Interviewer: The target is carbonic anhydrase: MAAIAELLERNRAWAKAMVADDPAFFTDLAERQSPAYLWIGCSDSRVPANQIVGLAPGDVFVHRNVANVVVHTDLNCLSVLQYAVDVLHVEHVIVCGHYGCGGVAAALEGSRHGLIDNWLRHVADVGEKHADELGRLPKEHRLDRLCELNVLEQVANVCQTTIVEDAWARGQSLTVHGLVYGLVDGLLRDLGTSISDGRGHGRA

The starting binder is a nanobody, numbered sequentially along its chain rather than by an antibody scheme: QVQLVESGGGLVQPGRSLRLSCAASGYDIGYAAMAWYRQAPGKQRELVASILIGDSTYYADSVKGRFTISRDNGKNTVYLQMNSLKPEDTAVYYCNVPAPNYWGQGTQVTVSS

This is the structural model for those sequences.
Amino acid sequence: MAAIAELLERNRAWAKAMVADDPAFFTDLAERQSPAYLWIGCSDSRVPANQIVGLAPGDVFVHRNVANVVVHTDLNCLSVLQYAVDVLHVEHVIVCGHYGCGGVAAALEGSRHGLIDNWLRHVADVGEKHADELGRLPKEHRLDRLCELNVLEQVANVCQTTIVEDAWARGQSLTVHGLVYGLVDGLLRDLGTSISDGRGHGRA
Amino acid sequence: QVQLVESGGGLVQPGRSLRLSCAASGYDIGYAAMAWYRQAPGKQRELVASILIGDSTYYADSVKGRFTISRDNGKNTVYLQMNSLKPEDTAVYYCNVPAPNYWGQGTQVTVSS
């Protein structure tokens, strides 16, 4: 059986199992989309949003890019954010990084990979901003710490978008969180940076 | 002002255990990497262990498998559990925040042979 045919067979089996469990699942899903969460995560194939939080289709709106970066001129990410906040009214925006991120490692080491280096400059800039701290840490911990610092920076960037600022100004309930996923244990870790209003929290 | 206060040091026999605590005030350790260092008489200060916000840990080879770093953000405190202590573990142990590079006063650990 061809590789794509096997994938389609897996999909048919999955859909049948969902209907067996809840006959109205897909008809209800087709009627509306009301996720509580926007996930901004890394493209790493080992970090699938819904699966690692045990949530069903329809529960999580998803954006992914290399190294979970938020750039104020990136129309792709900002369009997802605006739709999630202004149209879907998500209550939570999650920036989720992960330890052992290849993009973060590349930015830390300064290795060259071509076009993607322009994107990873944003991560390298985070590393440069925190060079003193990283230099005081054991070499073996610097990658993981930059993974954490990158999430913290991108949480700050989300909070500084006109989208989030305007949502808070109109009184919309919205919290921005920073999480890091552990590839070795499958656990999410809260970085303690959750921000639920723009007063003194959105700029650090 | 930022303070890091170590406690839990003392005199113990080889093979025994101690638990060091580092209580922070004026600084929220929930946003920081934390570390333990030690300095034996006549030697340079050396890193013993470090812990990141997400609880990723590092240990020096000399203590790996015997020491465990942990923290309780609710108590704003970092711990070092030291098992199977050896005479060469005798040192002053210091709590450290790498950025903005704060140090505690240290606590003496003496393992008598």

Where do they meet?

Designer: The binder's CDR2 lies against a helical stretch of the target bearing His141, Asp144, Arg145 and Glu148. CDR3 reaches the target's Glu133, Arg136 and Leu137, while CDR1 approaches the loop around Gly192. All the complexes are computed models, and every outcome is a prediction rather than a measurement.

Interviewer: What does the binder edit Tyr58Trp do in CDR2?

Designer: It is predicted to strengthen binding and becomes the running best. Tryptophan keeps tyrosine's packing against the target's Pro138, Glu140 and His141 and adds a hydrogen bond to Glu140. The broader ring may cover this patch better.

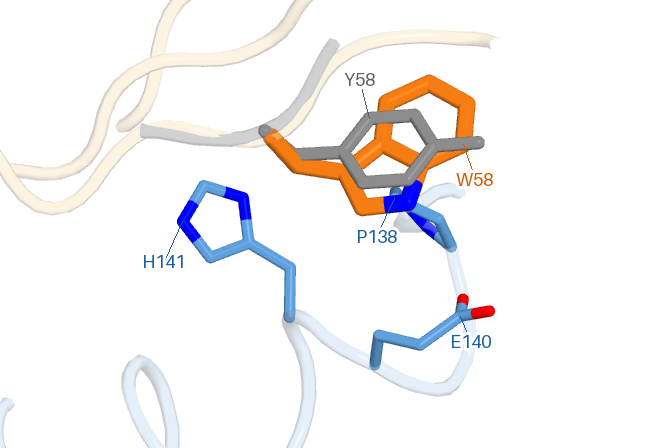
Tyr58Trp beside target Pro138, Glu140 and His141, with the old side chain gray, the new one orange and target residues blue. These views use one predicted model apiece and draw its polar contacts as dashes; only those that persist from model to model count as bonds in the text.

Interviewer: And Ser56Tyr with Trp58Phe, both in CDR2?

Designer: The modelled interaction gets much weaker, so neither is kept. Ser56 hydrogen-bonds to the target's His141 and Asp144 in the running best, but this variant cannot be placed reliably. Tyrosine may be too bulky there, although the smaller ring at 58 could also contribute.

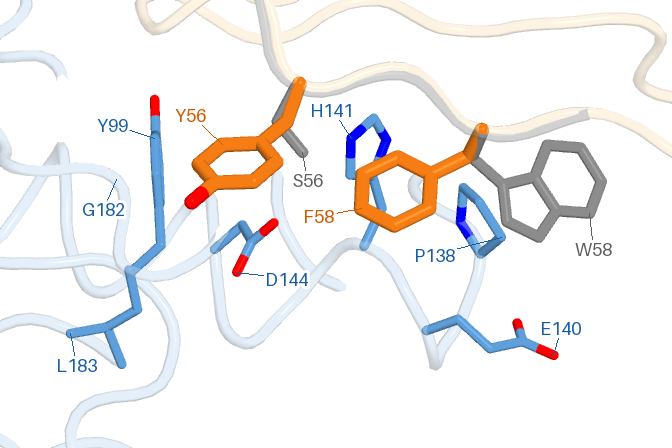
Ser56Tyr and Trp58Phe, overlaid on the earlier pose, near target Tyr99, Pro138, His141 and Asp144.

Interviewer: What about Pro100Ala in CDR3?

Designer: It is predicted to be neutral, and proline stays. Neither residue makes lasting contact with the target, which probably explains the indifference.

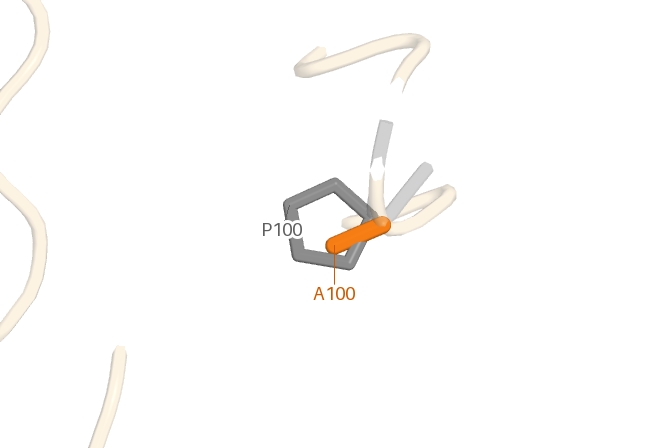
Pro100Ala, with no target residue near enough to draw.

Interviewer: How does Tyr31Arg in CDR1 fare with Ile53Thr in CDR2?

Designer: The pair is computed to be favorable and joins the running best. Tyr31 rests on the target's Gly192 and hydrogen-bonds to its backbone, whereas arginine only grazes Arg145 and Thr193. Threonine turns isoleucine's packing on Arg145 into a hydrogen bond, keeping the contacts with Glu148 and Leu191. A hydroxyl plausibly suits that charged neighbor, but the edits cannot be credited separately. The binder's Trp58 also loses its bond to Glu140.

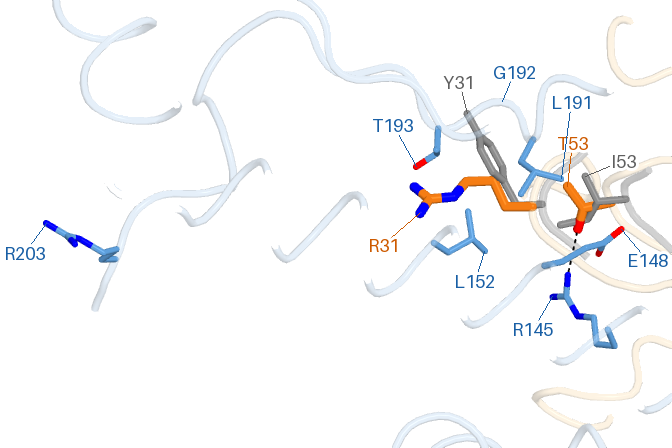
Tyr31Arg and Ile53Thr with target Arg145, Glu148, Leu191, Gly192 and Thr193.

Interviewer: What happens with Pro98Leu in CDR3?

Designer: This variant is predicted to bind more tightly, so leucine is carried forward. The backbone hydrogen bond to the target's Arg136 remains, while packing shifts from Arg136 to Leu137. Leucine's longer reach probably makes a better hydrophobic match.

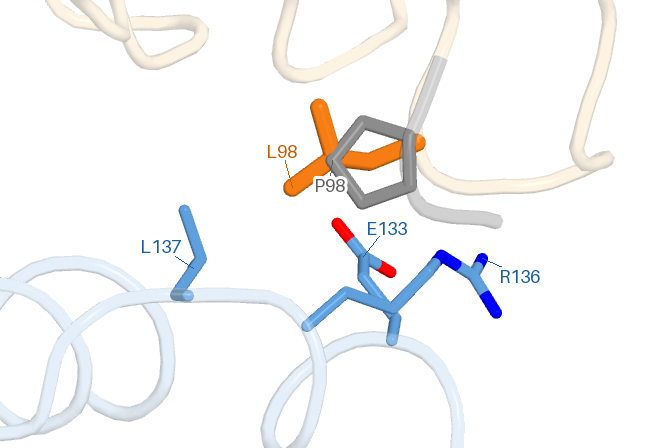
Pro98Leu with target Glu133, Arg136 and Leu137.

Interviewer: And Leu52Asn in CDR2?

Designer: It is predicted to be strongly deleterious and is dropped. Leu52 nestles among the target's Leu137, His141, Asp144, Arg145 and Glu148, and with asparagine no dependable binding arrangement emerges. Despite their charges, these neighbors offer carbon-rich side-chain surfaces that seem to need a nonpolar partner.

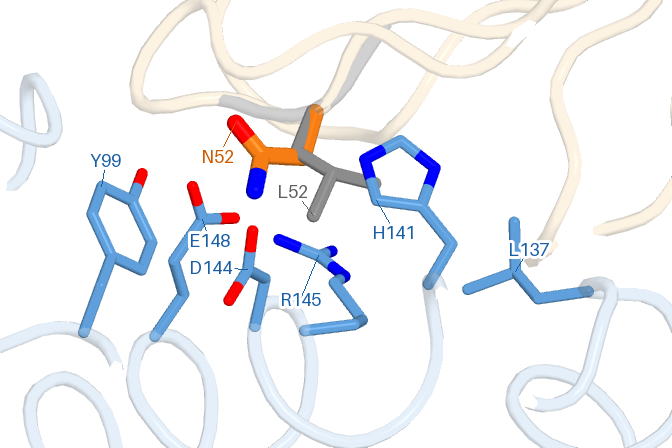
Leu52Asn, overlaid on the earlier pose, among target Leu137, His141, Asp144, Arg145 and Glu148.

Interviewer: What does Gly30Phe do in CDR1?

Designer: Predicted binding is essentially unchanged, so glycine remains. It only brushes the target's Leu191, whereas phenylalanine lies against Leu191 and Gly192. Added contact at this edge apparently brings little net benefit.

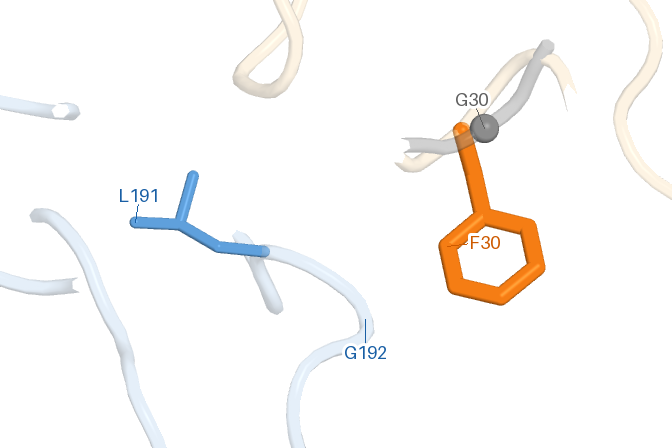
Gly30Phe beside target Leu191 and Gly192.

Interviewer: How about Ser50Tyr in CDR2?

Designer: The edit is computed to be highly unfavorable, and serine stays. Its small hydroxyl side chain hydrogen-bonds to the target's His141, while the tyrosine variant has no trustworthy placement. There is probably too little room for a ring.

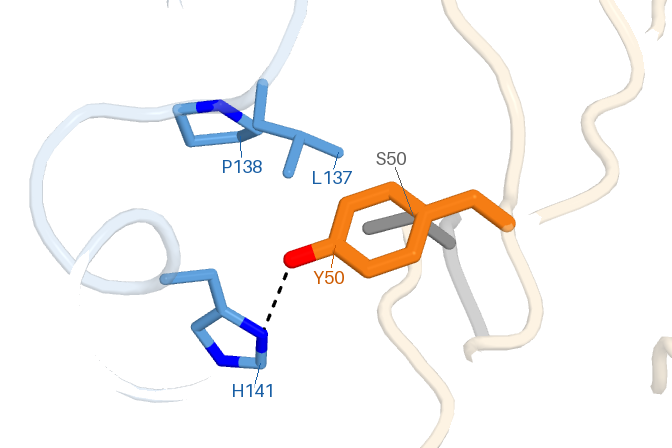
Ser50Tyr near target Leu137, Pro138 and His141.

Interviewer: And Gly54Thr, further along that loop?

Designer: It is predicted to weaken binding greatly and is set aside. Glycine's backbone hydrogen-bonds to the target's Glu148 and Arg189, but with threonine the model cannot settle on a complex. A side chain may obstruct that close approach or disfavor the turn's shape.

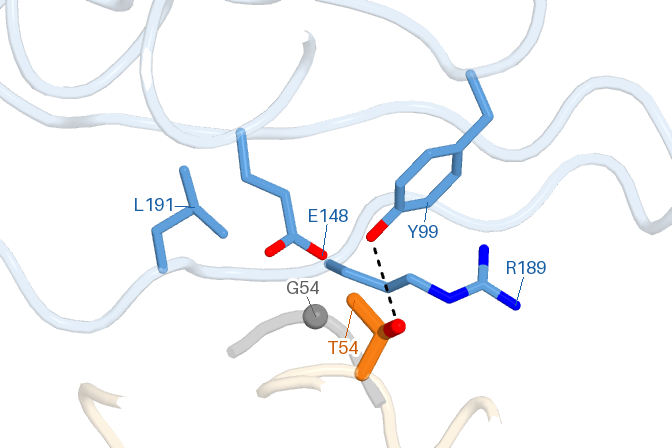
Gly54Thr with target Tyr99, Glu148, Arg189 and Leu191.

Interviewer: What about Leu52Asp?

Designer: The modelled interaction becomes far weaker, so leucine is retained. As with asparagine, its cluster of contacts gives way to an uncertain placement. The target's Asp144 and Glu148 might repel aspartate, but since uncharged asparagine also fares poorly, lost hydrophobic packing is the likelier shared cause.

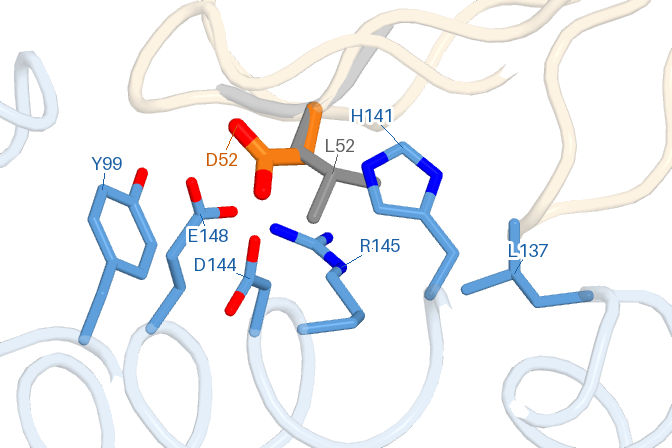
Leu52Asp, overlaid on the earlier pose, among target Leu137, His141, Asp144, Arg145 and Glu148.

Interviewer: How do Trp58Thr and Leu98Ile do together?

Designer: They are predicted to be very deleterious, and neither is adopted. Isoleucine preserves leucine's contacts with the target's Arg136 and Leu137. Threonine still touches His141 and gains a hydrogen bond to Glu140, but loses tryptophan's packing on Pro138. That loss is the more visible suspect, though this step does not isolate it.

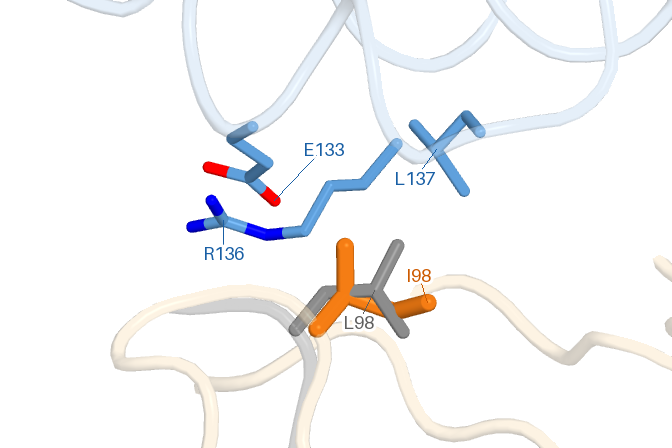
Leu98Ile with target Glu133, Arg136 and Leu137.

Interviewer: What does Ala32Asp do in CDR1?

Designer: It is predicted to be beneficial and enters the running best. Alanine and aspartate both merely skim the target's Arg145, so direct contacts do not explain the gain. Longer-range attraction to that positive charge is one possibility.

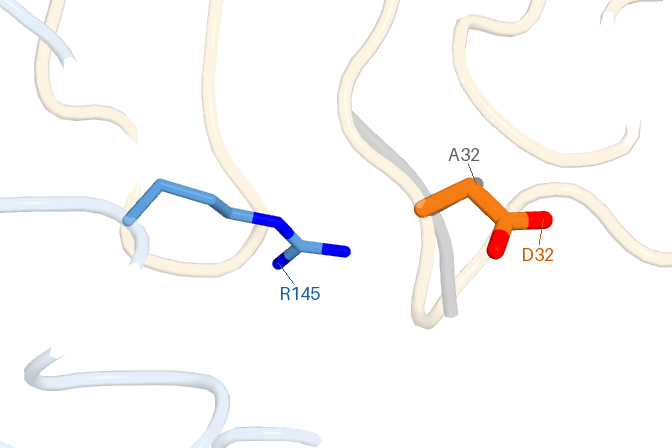
Ala32Asp near target Arg145.

Interviewer: And Trp58Gln?

Designer: This variant is predicted to bind much more weakly, so tryptophan stays. Glutamine touches the target's His141 but not Pro138, and the binder's Ser56 stops packing against Asp144. As a lone edit, it supports the idea that position 58 needs a broad ring spanning Pro138 and His141.

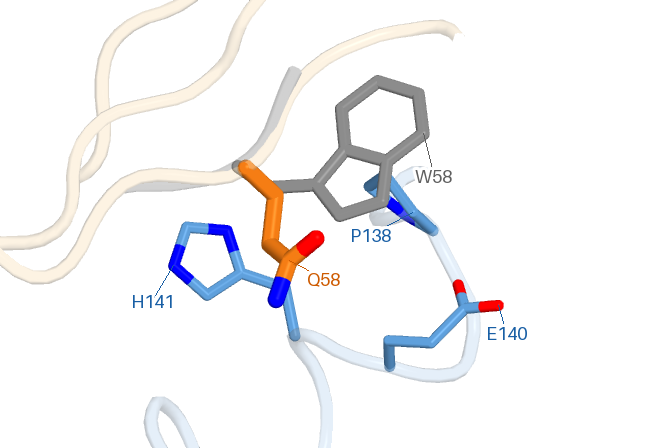
Trp58Gln with target Pro138, Glu140 and His141.

Interviewer: What about Arg31Tyr with Thr53Ile, restoring the starting residues?

Designer: The reversal is computed to be unfavorable and is not kept. Tyrosine regains its contacts with the target's Gly192 in place of arginine's packing on Thr193. Isoleucine lacks threonine's hydrogen bond to Arg145, and the binder's Leu52 loses touch with Leu137. This agrees with the earlier step, again without separating the edits.

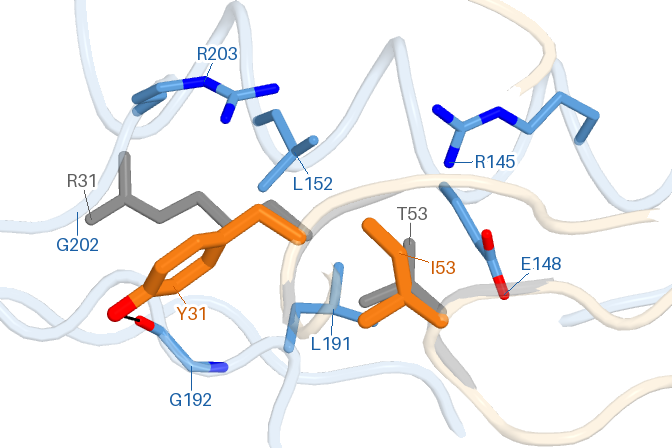
Arg31Tyr and Thr53Ile with target Arg145, Glu148, Leu191 and Gly192.

Interviewer: How does Ile51His fare with Ser56Arg in CDR2?

Designer: Together they are predicted to weaken binding, leaving the running best unchanged. Ile51 hardly reaches the target's His141, and histidine makes no persistent contact. Arginine forms a salt bridge with Asp144 but gives up serine's hydrogen bonds to His141, while the binder's Asp55 gains a salt bridge with Arg189. The charge pairs may not repay those lost bonds, or histidine may disturb the binder's fold.

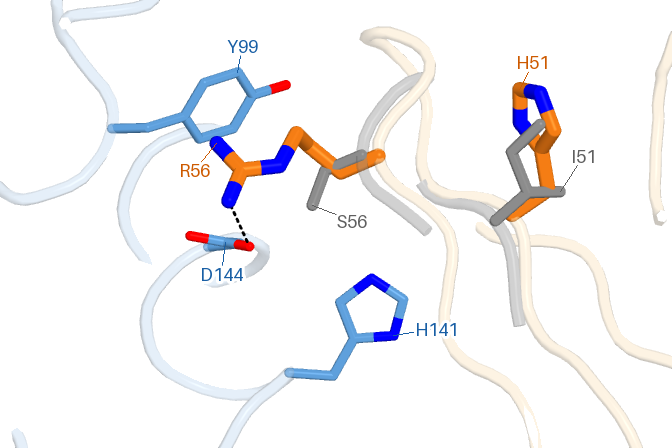
Ile51His and Ser56Arg with target Tyr99, His141 and Asp144.

Interviewer: And Ala33Leu in CDR1 with Gly54Ala?

Designer: The modelled interaction gets substantially weaker, and both are discarded. Leucine keeps alanine's contact with the target's Arg145 and adds Leu137. At 54, alanine retains the backbone bond to Glu148 but only leans against Arg189, losing that hydrogen bond. This fits the threonine result, though crowding at 33 could also matter.

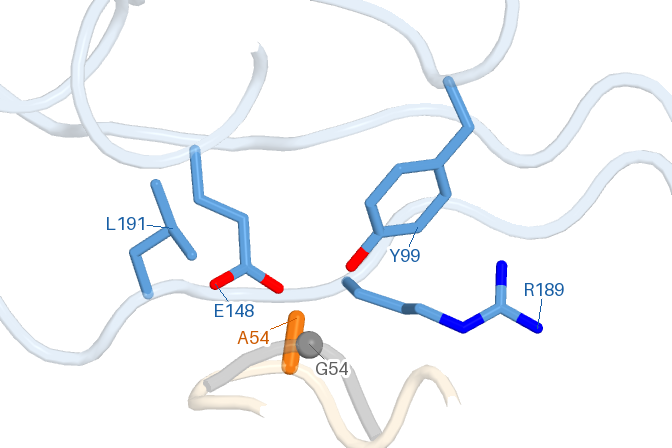
Gly54Ala with target Tyr99, Glu148, Arg189 and Leu191.

Interviewer: Which design comes out best overall?

Designer: The one carrying Tyr31Arg, Ala32Asp, Ile53Thr, Tyr58Trp and Pro98Leu. It has a confidently modelled interface and is predicted to bind far more tightly than the start.

Its sequence is: QVQLVESGGGLVQPGRSLRLSCAASGYDIGRDAMAWYRQAPGKQRELVASILTGDSTWYADSVKGRFTISRDNGKNTVYLQMNSLKPEDTAVYYCNVLAPNYWGQGTQVTVSS

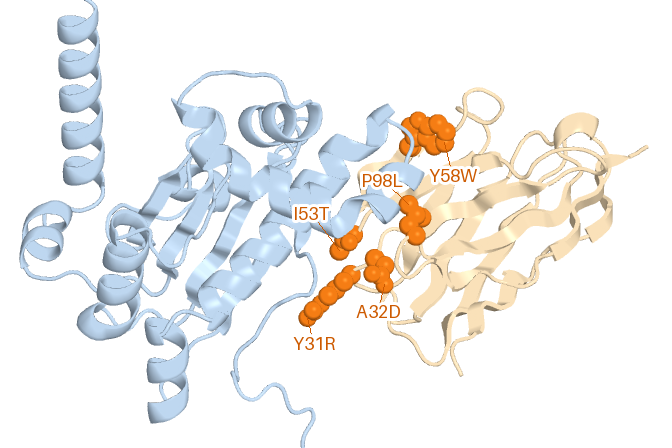
The final complex, with the target pale blue, the binder pale orange and side chains differing from the start as orange spheres.

Interviewer: What does this target want from a binder?

Designer: The predictions favor an interface carried by CDR2, with hydrophobic Leu52 against the helix, a large aromatic at 58 over Pro138 and His141, and Gly54 bringing its backbone to Glu148 and Arg189. Small hydroxyl side chains suit positions 50 and, less certainly, 56, both bonding to the target's His141. Around that core, they favor Leu98 against the target's Leu137, Asp32 near Arg145, and Arg31 with Thr53 as a pair.

They argue against polar replacements at 52, non-aromatic ones at 58, bulk at 50 and probably any side chain at 54. The edits tried at 30 and 100 offer no predicted gain, and new contacts or salt bridges do not reliably help when existing packing or hydrogen bonds are lost.